# Editing a nanobody against a DUF504 protein

The target was a DUF504 domain-containing protein from the DPANN group, possibly just one domain of it.

Target sequence: MISIKDLLSRIRWDKNLNSEDYALYYFDRISKTLKKIRCSDIERVEGNFIIIKQQGKEISIPLHRIRRVEEEGVIVWQR

Starting nanobody, numbered sequentially along the chain: QVQLQESGGGLVQPGGSLRLSCAASGTTFEDRTMGWYRQAPGKERELVASIFSDGYPNYAESVEGRFTISRDNVKNTLYLQMNSLKPEDTAMYYCRDFLTKSWGQGTQVTVSS

This is the structural model for those sequences.
């Protein structure tokens, strides 16, 4: 199984993949539910975190909380 | 227009092997991320294996060590070598091109004693 870090790097930088086609699901500790974000909404990857921007604020999500990645609704990675 | 055609399925006993092929027309596989998926009756379609543009493979845990994805850019063909087959591998197997989002028609693999 490819690591989530390597997968996200390929989704963001491979010219033959379109990051707008990919969604990731992470576990949110506060709501205790999976939350969906688009890979095209990732501002950057810093260390073991992804940084997304929501409503003008940067939110950091640890890579270990990502549970699933889908390409247009089809699972391409999961733990 | 890209067309994908799977072949190589069949009926095999547990512990047996099959090699699936996916031939493409209207495109080349050289710089494509491609994948094999499967769907058993009453289940969702699931990833089996994928191969990135640089040839790096990714496998579902349930098949890692038993299945091998590869491609032949000269023949424009994607392969899935399936060894040590189990009854739970019984499914319709599909080829997918991740850039064009195309699916093949599927080839049936049945593992039964």

Every structure and binding outcome here came from computational prediction, and none was measured.

Step 1. T33S and Y56H were made together. In the binder's CDR1, Thr33 had rested against target Leu17, while Tyr56 in CDR2 lay against target Ile2 and Arg10. What the pair did, basically, was boost predicted binding, and this design became the reference. Ser33 and His56 kept those contacts, Ser33 added a hydrogen bond to target Asp14, and binder Ser53 gained a backbone hydrogen bond to the same residue. A smaller side chain at 33 may have let this target loop settle closer, though neither edit could be credited alone.

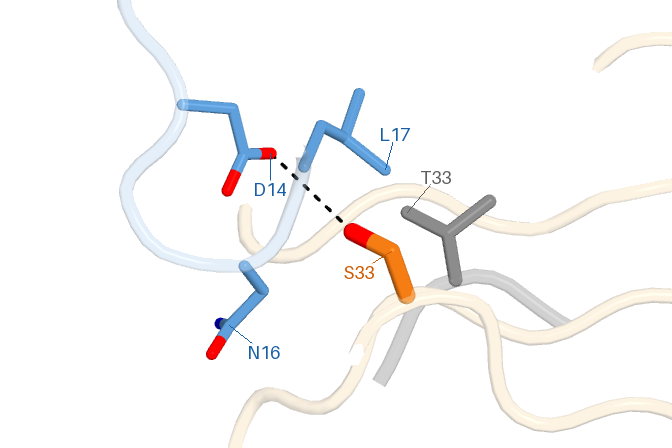
T33S near target Asp14, Asn16 and Leu17, with the old side chain in gray, the new one in orange and target residues in blue. Dashes in these pictures mark polar contacts in a single prediction; some don't hold up in repeat predictions, and the text doesn't count them.

Step 2. F52L replaced a CDR2 ring that touched target Ile2, Leu7, Arg10 and Leu17. When introduced into this binder, it severely impaired predicted binding, so Phe52 stayed. The variant could not be placed on the target with confidence. Leucine is hydrophobic too, but it probably lacked the reach and flat face needed to span those side chains.

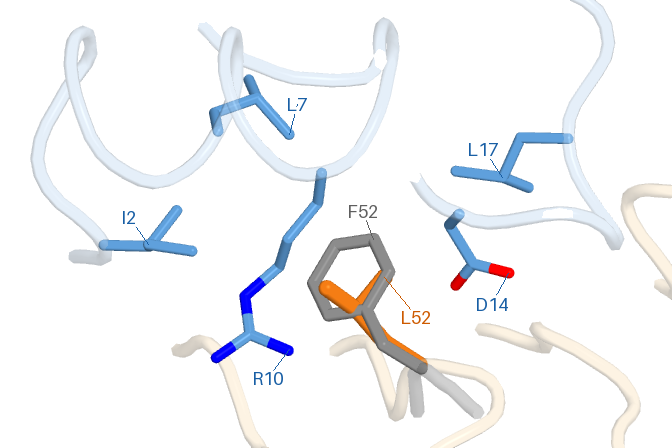
F52L among target Ile2, Leu7, Arg10, Asp14 and Leu17.

Step 3. H56V and N58S both altered CDR2. His56 had leaned on target Ile2 and Arg10, and Asn58 had touched Ile2 while hydrogen bonding to the backbones of target Ile2 and Val76. Together they lowered predicted affinity, and neither was kept. Val56 no longer reached Ile2, and Ser58 lost the bond to Val76. New contacts elsewhere, including a salt bridge from binder Arg96 to target Glu72, apparently did not make up for the shorter side chains.

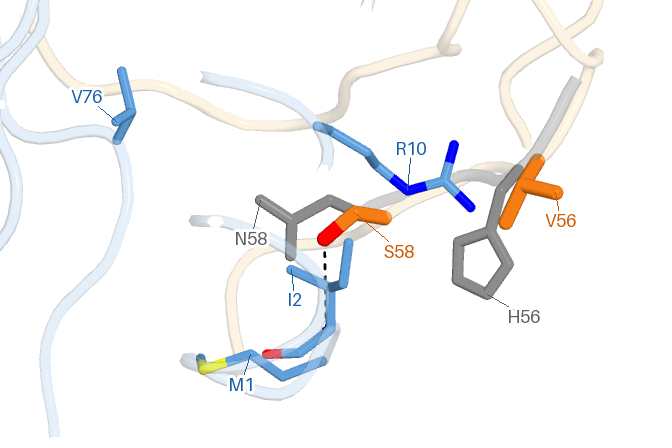
H56V and N58S beside target Met1, Ile2, Arg10 and Val76.

Step 4. S33E came paired with F98Y. Ser33 had bonded to target Asp14 and touched Leu17, while Phe98 in CDR3 sat against target Leu17 and Glu71. What these edits produced was much weaker predicted binding, and the reference stood. There was no reliable pose to inspect. A glutamate beside Asp14 could have brought both crowding and charge repulsion, but this step alone could not separate the edits.

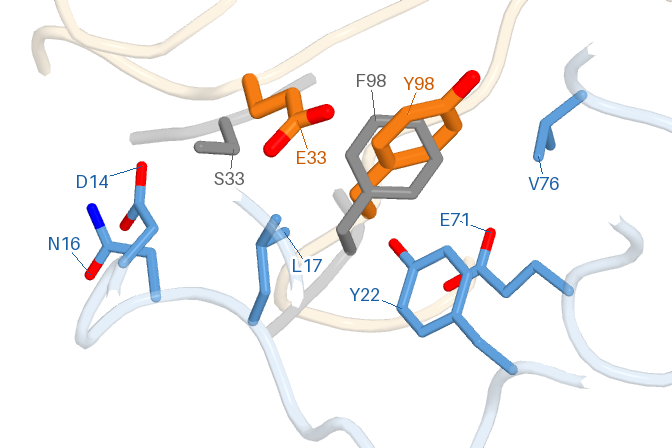
S33E and F98Y with target Asp14, Asn16, Leu17, Tyr22 and Glu71.

Step 5. R32S shortened a CDR1 residue that only grazed target Asn16. The prediction classed this mutant as strongly affinity-reducing, and it was dropped. No convincing complex emerged, which so slight a contact does not explain. Arg32 may have helped hold the binder's own loop in shape.

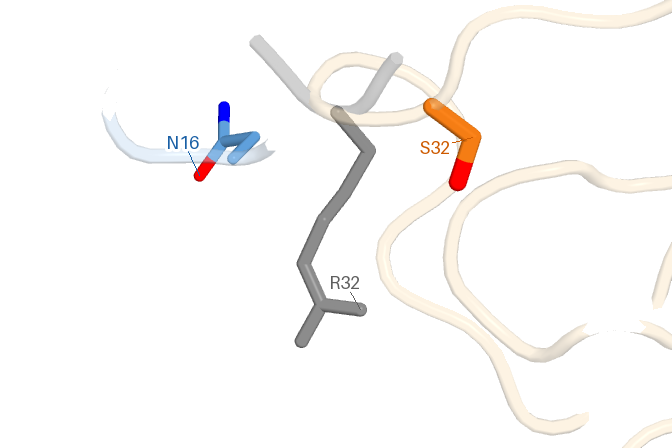
R32S near target Asn16.

Step 6. F98Y, on its own, added a hydroxyl to the CDR3 ring lying against target Leu17 and Glu71. It gave predicted binding a large boost and became part of the reference. Tyr98 kept both contacts, while binder Ser33 traded its packing on Leu17 for packing and hydrogen bonding with target Asn16. The hydroxyl showed no hydrogen bond of its own to the target, so the gain may have come from a subtle reseating of the loops. This also singled out S33E as the damaging edit in step 4.

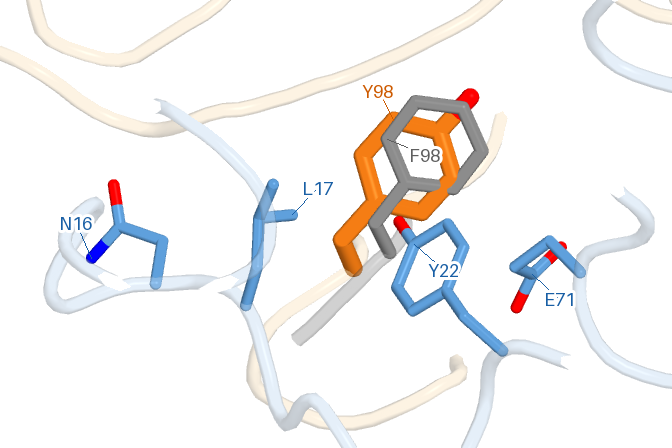
F98Y with target Asn16, Leu17, Tyr22 and Glu71.

Step 7. Y98G removed the side chain that lay against target Leu17 and Glu71. In this binder, the edit badly impaired predicted binding, so Tyr98 remained. The modelled placement became uncertain. Glycine probably left a gap where either aromatic ring had fitted, and may also have loosened CDR3.

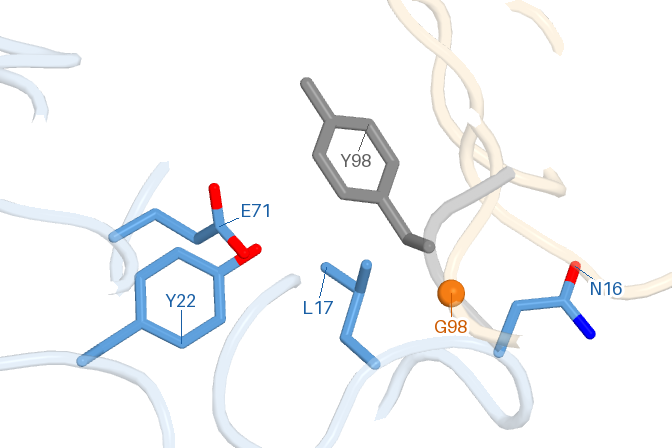
Y98G laid onto the reference's pose, with target Asn16, Leu17, Tyr22 and Glu71.

Step 8. H56Y restored the starting residue at a CDR2 site touching target Ile2 and Arg10, and P57A replaced its neighbor, which just brushed Ile2. The pair left predicted affinity about unchanged, and the reference stayed. Tyr56 packed as histidine had, while Ala57 made no consistent target contact. Either ring seemed acceptable at 56, hinting that Ser33 had mattered more in step 1.

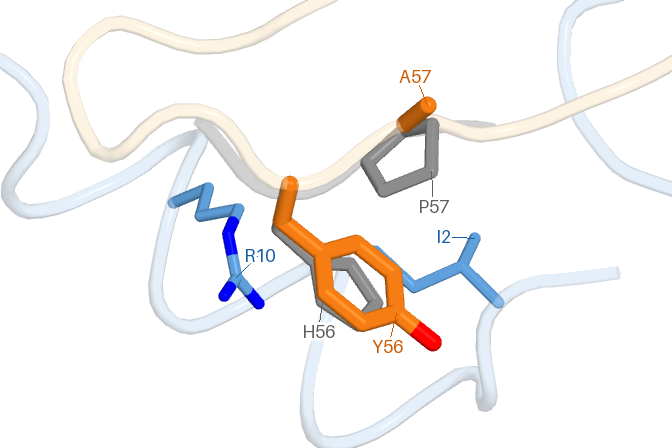
H56Y and P57A beside target Ile2 and Arg10.

Step 9. D31E and S33H both enlarged CDR1 residues. Asp31 had scarcely met target Asn16, whereas Ser33 hydrogen bonded to both Asp14 and Asn16. The result was much weaker predicted binding, and both were discarded. Glu31 made a backbone hydrogen bond to Asn16, but His33 gave up serine's bonds and rested on Leu17. The binder also lost Phe52's contact with Leu17 and the backbone bonds from Ser53 to Asp14 and Leu99 to Asn16. Histidine may have pushed the target loop away, although it was not tested alone.

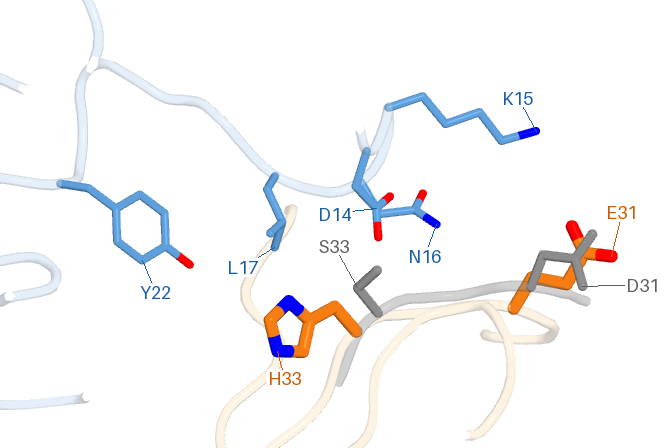
D31E and S33H along target Asp14, Lys15, Asn16, Leu17 and Tyr22.

Step 10. S33Y put a large ring in place of the serine bonded to target Asp14 and Asn16. This mutant was predicted to be affinity-reducing and was not kept. Tyr33 packed on target Leu17 and Tyr22, but serine's hydrogen bonds disappeared, as did the backbone bond from binder Ser53 to Asp14 and Asn58's bond to target Val76. Despite some new contacts elsewhere, extra packing seemed a poor trade for the close polar fit of a small residue.

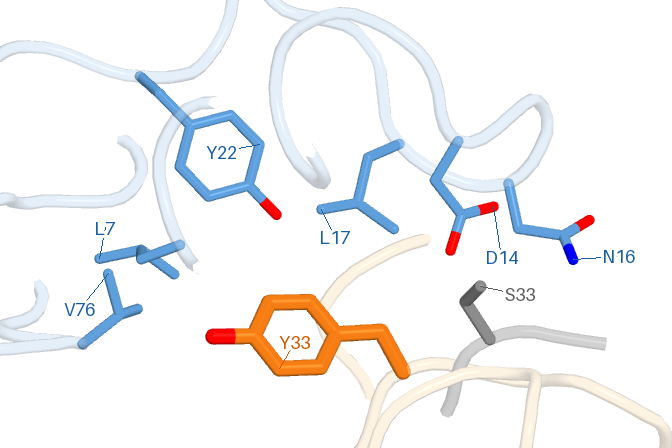
S33Y with target Leu7, Asp14, Asn16, Leu17, Tyr22 and Val76.

Step 11. R96F replaced the CDR3 arginine that formed salt bridges with target Glu71 and Glu72. What it did was sharply reduce predicted binding, so Arg96 stayed. No trustworthy pose was found. A neutral ring cannot pair with carboxylates, and it probably left this acidic patch without its main partner.

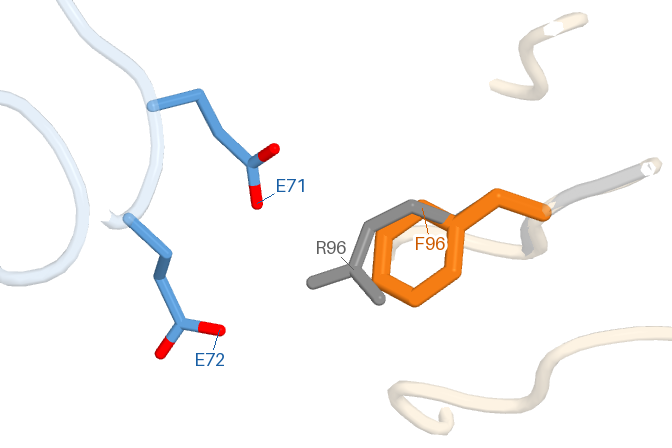
R96F laid onto the reference's pose, beside target Glu71 and Glu72.

Step 12. Y59Q and L99F were combined. Tyr59 in CDR2 had only skimmed target Met1, while Leu99 in CDR3 packed on target Asn16 and shared a backbone-to-backbone hydrogen bond with it. Introduced together, they greatly impaired predicted binding and were set aside. Gln59 still skimmed Met1, and Phe99 still touched Asn16, but the backbone bond was gone. The bulkier ring may have held the main chains apart, though a contribution from Gln59 could not be excluded.

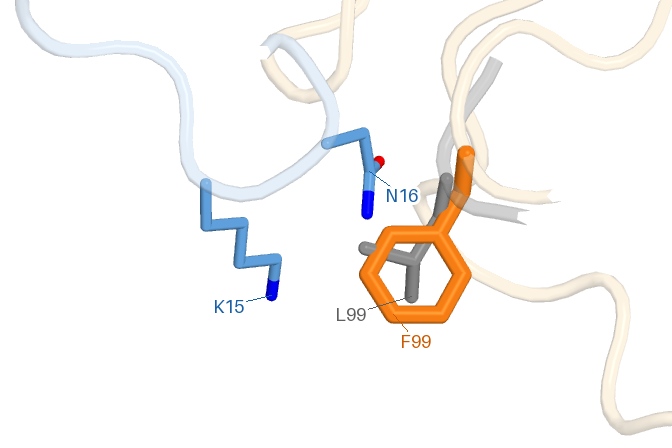
L99F next to target Lys15 and Asn16.

Step 13. Y59G stripped the side chain from the CDR2 position that glanced off target Met1. Predicted affinity stayed about level, and the reference was retained. Gly59 remained marginally in contact, and binder Glu64 lost its hydrogen bond to the Met1 backbone at little apparent cost. Tyrosine thus seemed dispensable here, which made L99F the likelier cause in step 12.

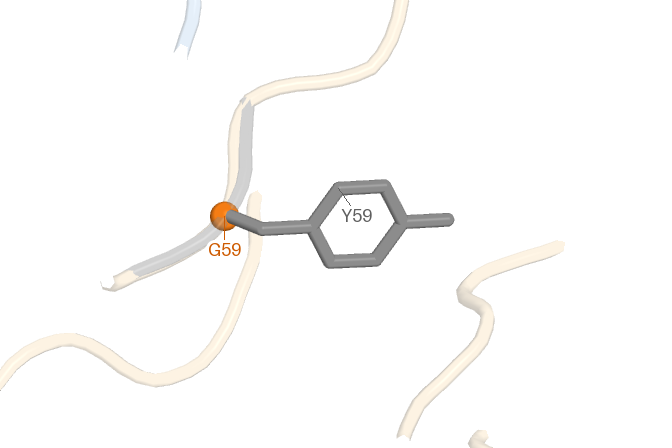
Y59G, with no target residue close enough to be drawn.

Step 14. P57I exchanged a CDR2 proline that had little contact with target Ile2. What it produced was tighter predicted binding, and this design became the reference. Ile57 itself still hardly touched Ile2, but neighboring His56 gained a hydrogen bond to target Arg10, while binder Lys101 stopped packing on target Glu72. The benefit was probably indirect. Since alanine had brought no gain alongside H56Y, it may have depended on isoleucine's branched shape or on having His56 next door.

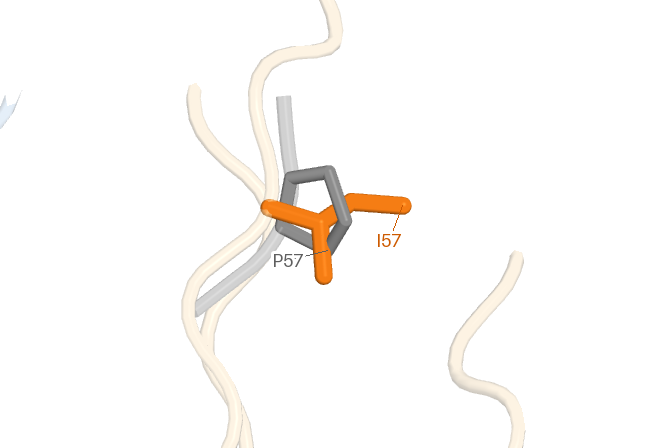
P57I, with no target residue near enough to be shown.

Step 15. N58S, alone this time, shortened the CDR2 residue bonded to the backbones of target Ile2 and Val76. The prediction placed it among the affinity-reducing edits, so Asn58 stayed. Ser58 held on to Ile2 but lost Val76, as in step 3, and binder Tyr37 lost a hydrogen bond to target Glu71. Asparagine's amide can both donate and accept hydrogen bonds, and serine was probably too short to bridge the two stretches of backbone.

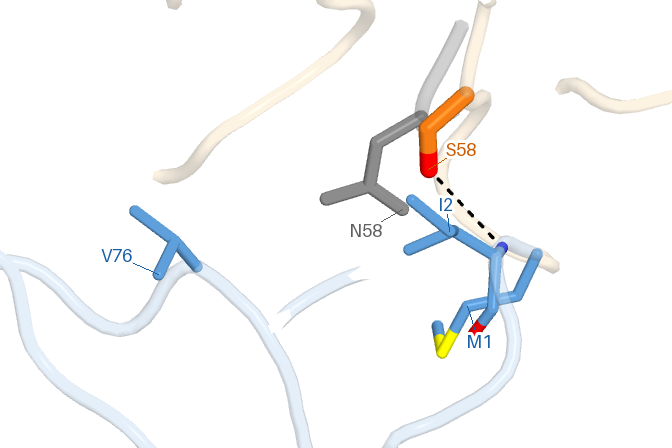
N58S near target Met1, Ile2 and Val76.

Step 16. N58F swapped that same amide, with its bonds to target Ile2 and Val76, for a ring. It cut predicted binding heavily and was rejected. Phe58 packed on Ile2 but made neither hydrogen bond. Keeping one bond with serine had cost less than losing both, suggesting that this site needed polar contact with the backbone even though the target side chains were hydrophobic.

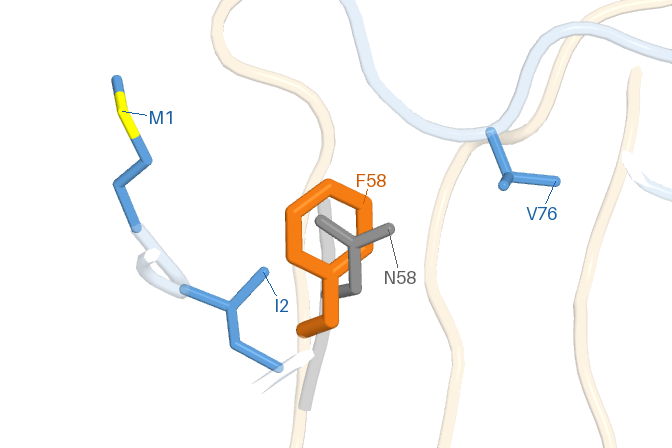
N58F near target Met1, Ile2 and Val76.

Step 17. S33Y and R96N changed both the serine bonded to target Asp14 and Asn16 and the arginine paired with target Glu71 and Glu72. In combination they severely impaired predicted binding, leaving the reference in place. The complex could not be modelled confidently. S33Y had already been unfavorable, and a short, uncharged asparagine at 96 probably added to the loss.

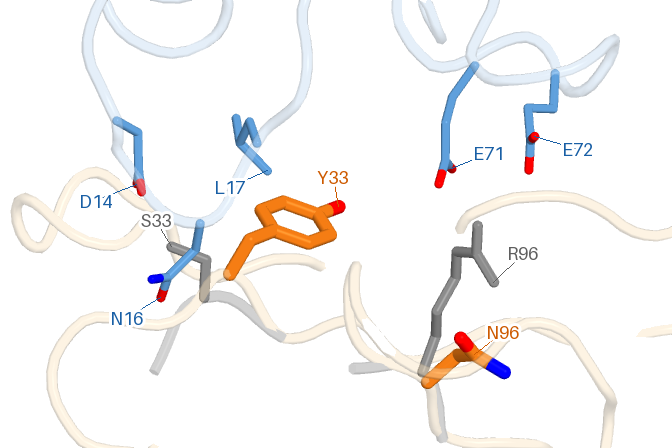
S33Y and R96N laid onto the reference's pose, with target Asp14, Asn16, Leu17, Glu71 and Glu72.

Step 18. N58A and R96V replaced the amide bonded to target Ile2 and Val76 and the charge facing target Glu71 and Glu72. They lowered predicted affinity steeply, and neither was carried forward. No dependable pose resulted. Each small hydrophobic residue presumably removed a polar anchor, though their shares of the loss were unknown.

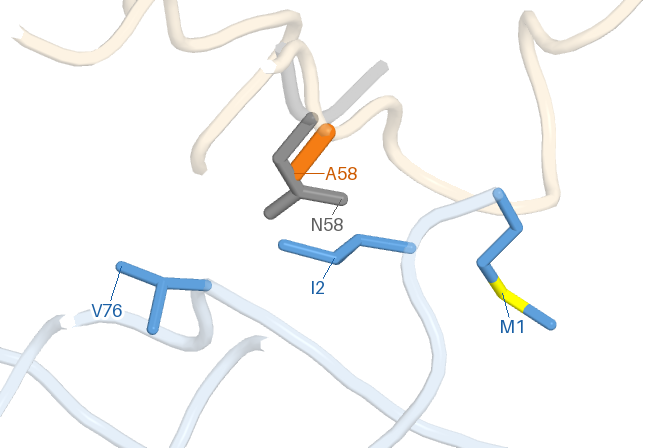
N58A beside target Met1, Ile2 and Val76.

The best design was the one from step 14, carrying T33S, Y56H, P57I and F98Y. Its predicted binding was far better than the starting design's, and its interface was modelled with confidence.

Final sequence: QVQLQESGGGLVQPGGSLRLSCAASGTTFEDRSMGWYRQAPGKERELVASIFSDGHINYAESVEGRFTISRDNVKNTLYLQMNSLKPEDTAMYYCRDYLTKSWGQGTQVTVSS

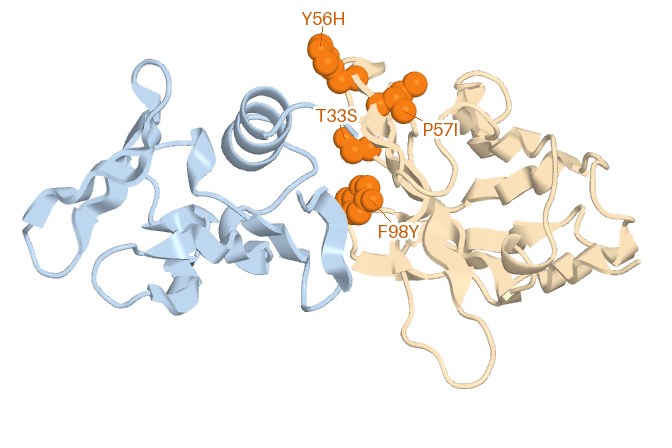
The final complex, with the target in pale blue, the binder in pale orange and the side chains that differ from the start as orange spheres.

Against this target, the predictions favored a small polar serine at binder position 33, bonding to target Asp14 and Asn16, with Ser53 and Leu99 also holding that loop. They favored aromatic rings around target Leu17, phenylalanine at 52 and preferably tyrosine at 98. Asn58 bridged the target backbone at Ile2 and Val76, and positively charged Arg96 met Glu71 and Glu72. A ring at 56 suited target Arg10, and isoleucine at 57 seemed to help indirectly. The binder's Asp54 and Lys101 added salt bridges, and framework Tyr37 and Leu47 covered target Val74 and Val76, though none of these was edited.

The predictions argued against bulky or acidic residues at 33, shrinking the rings at 52 or 98, replacing the amide at 58, removing the charge at 96 and, less certainly, putting a ring at 99. They also favored keeping Arg32, despite how little it touched the target.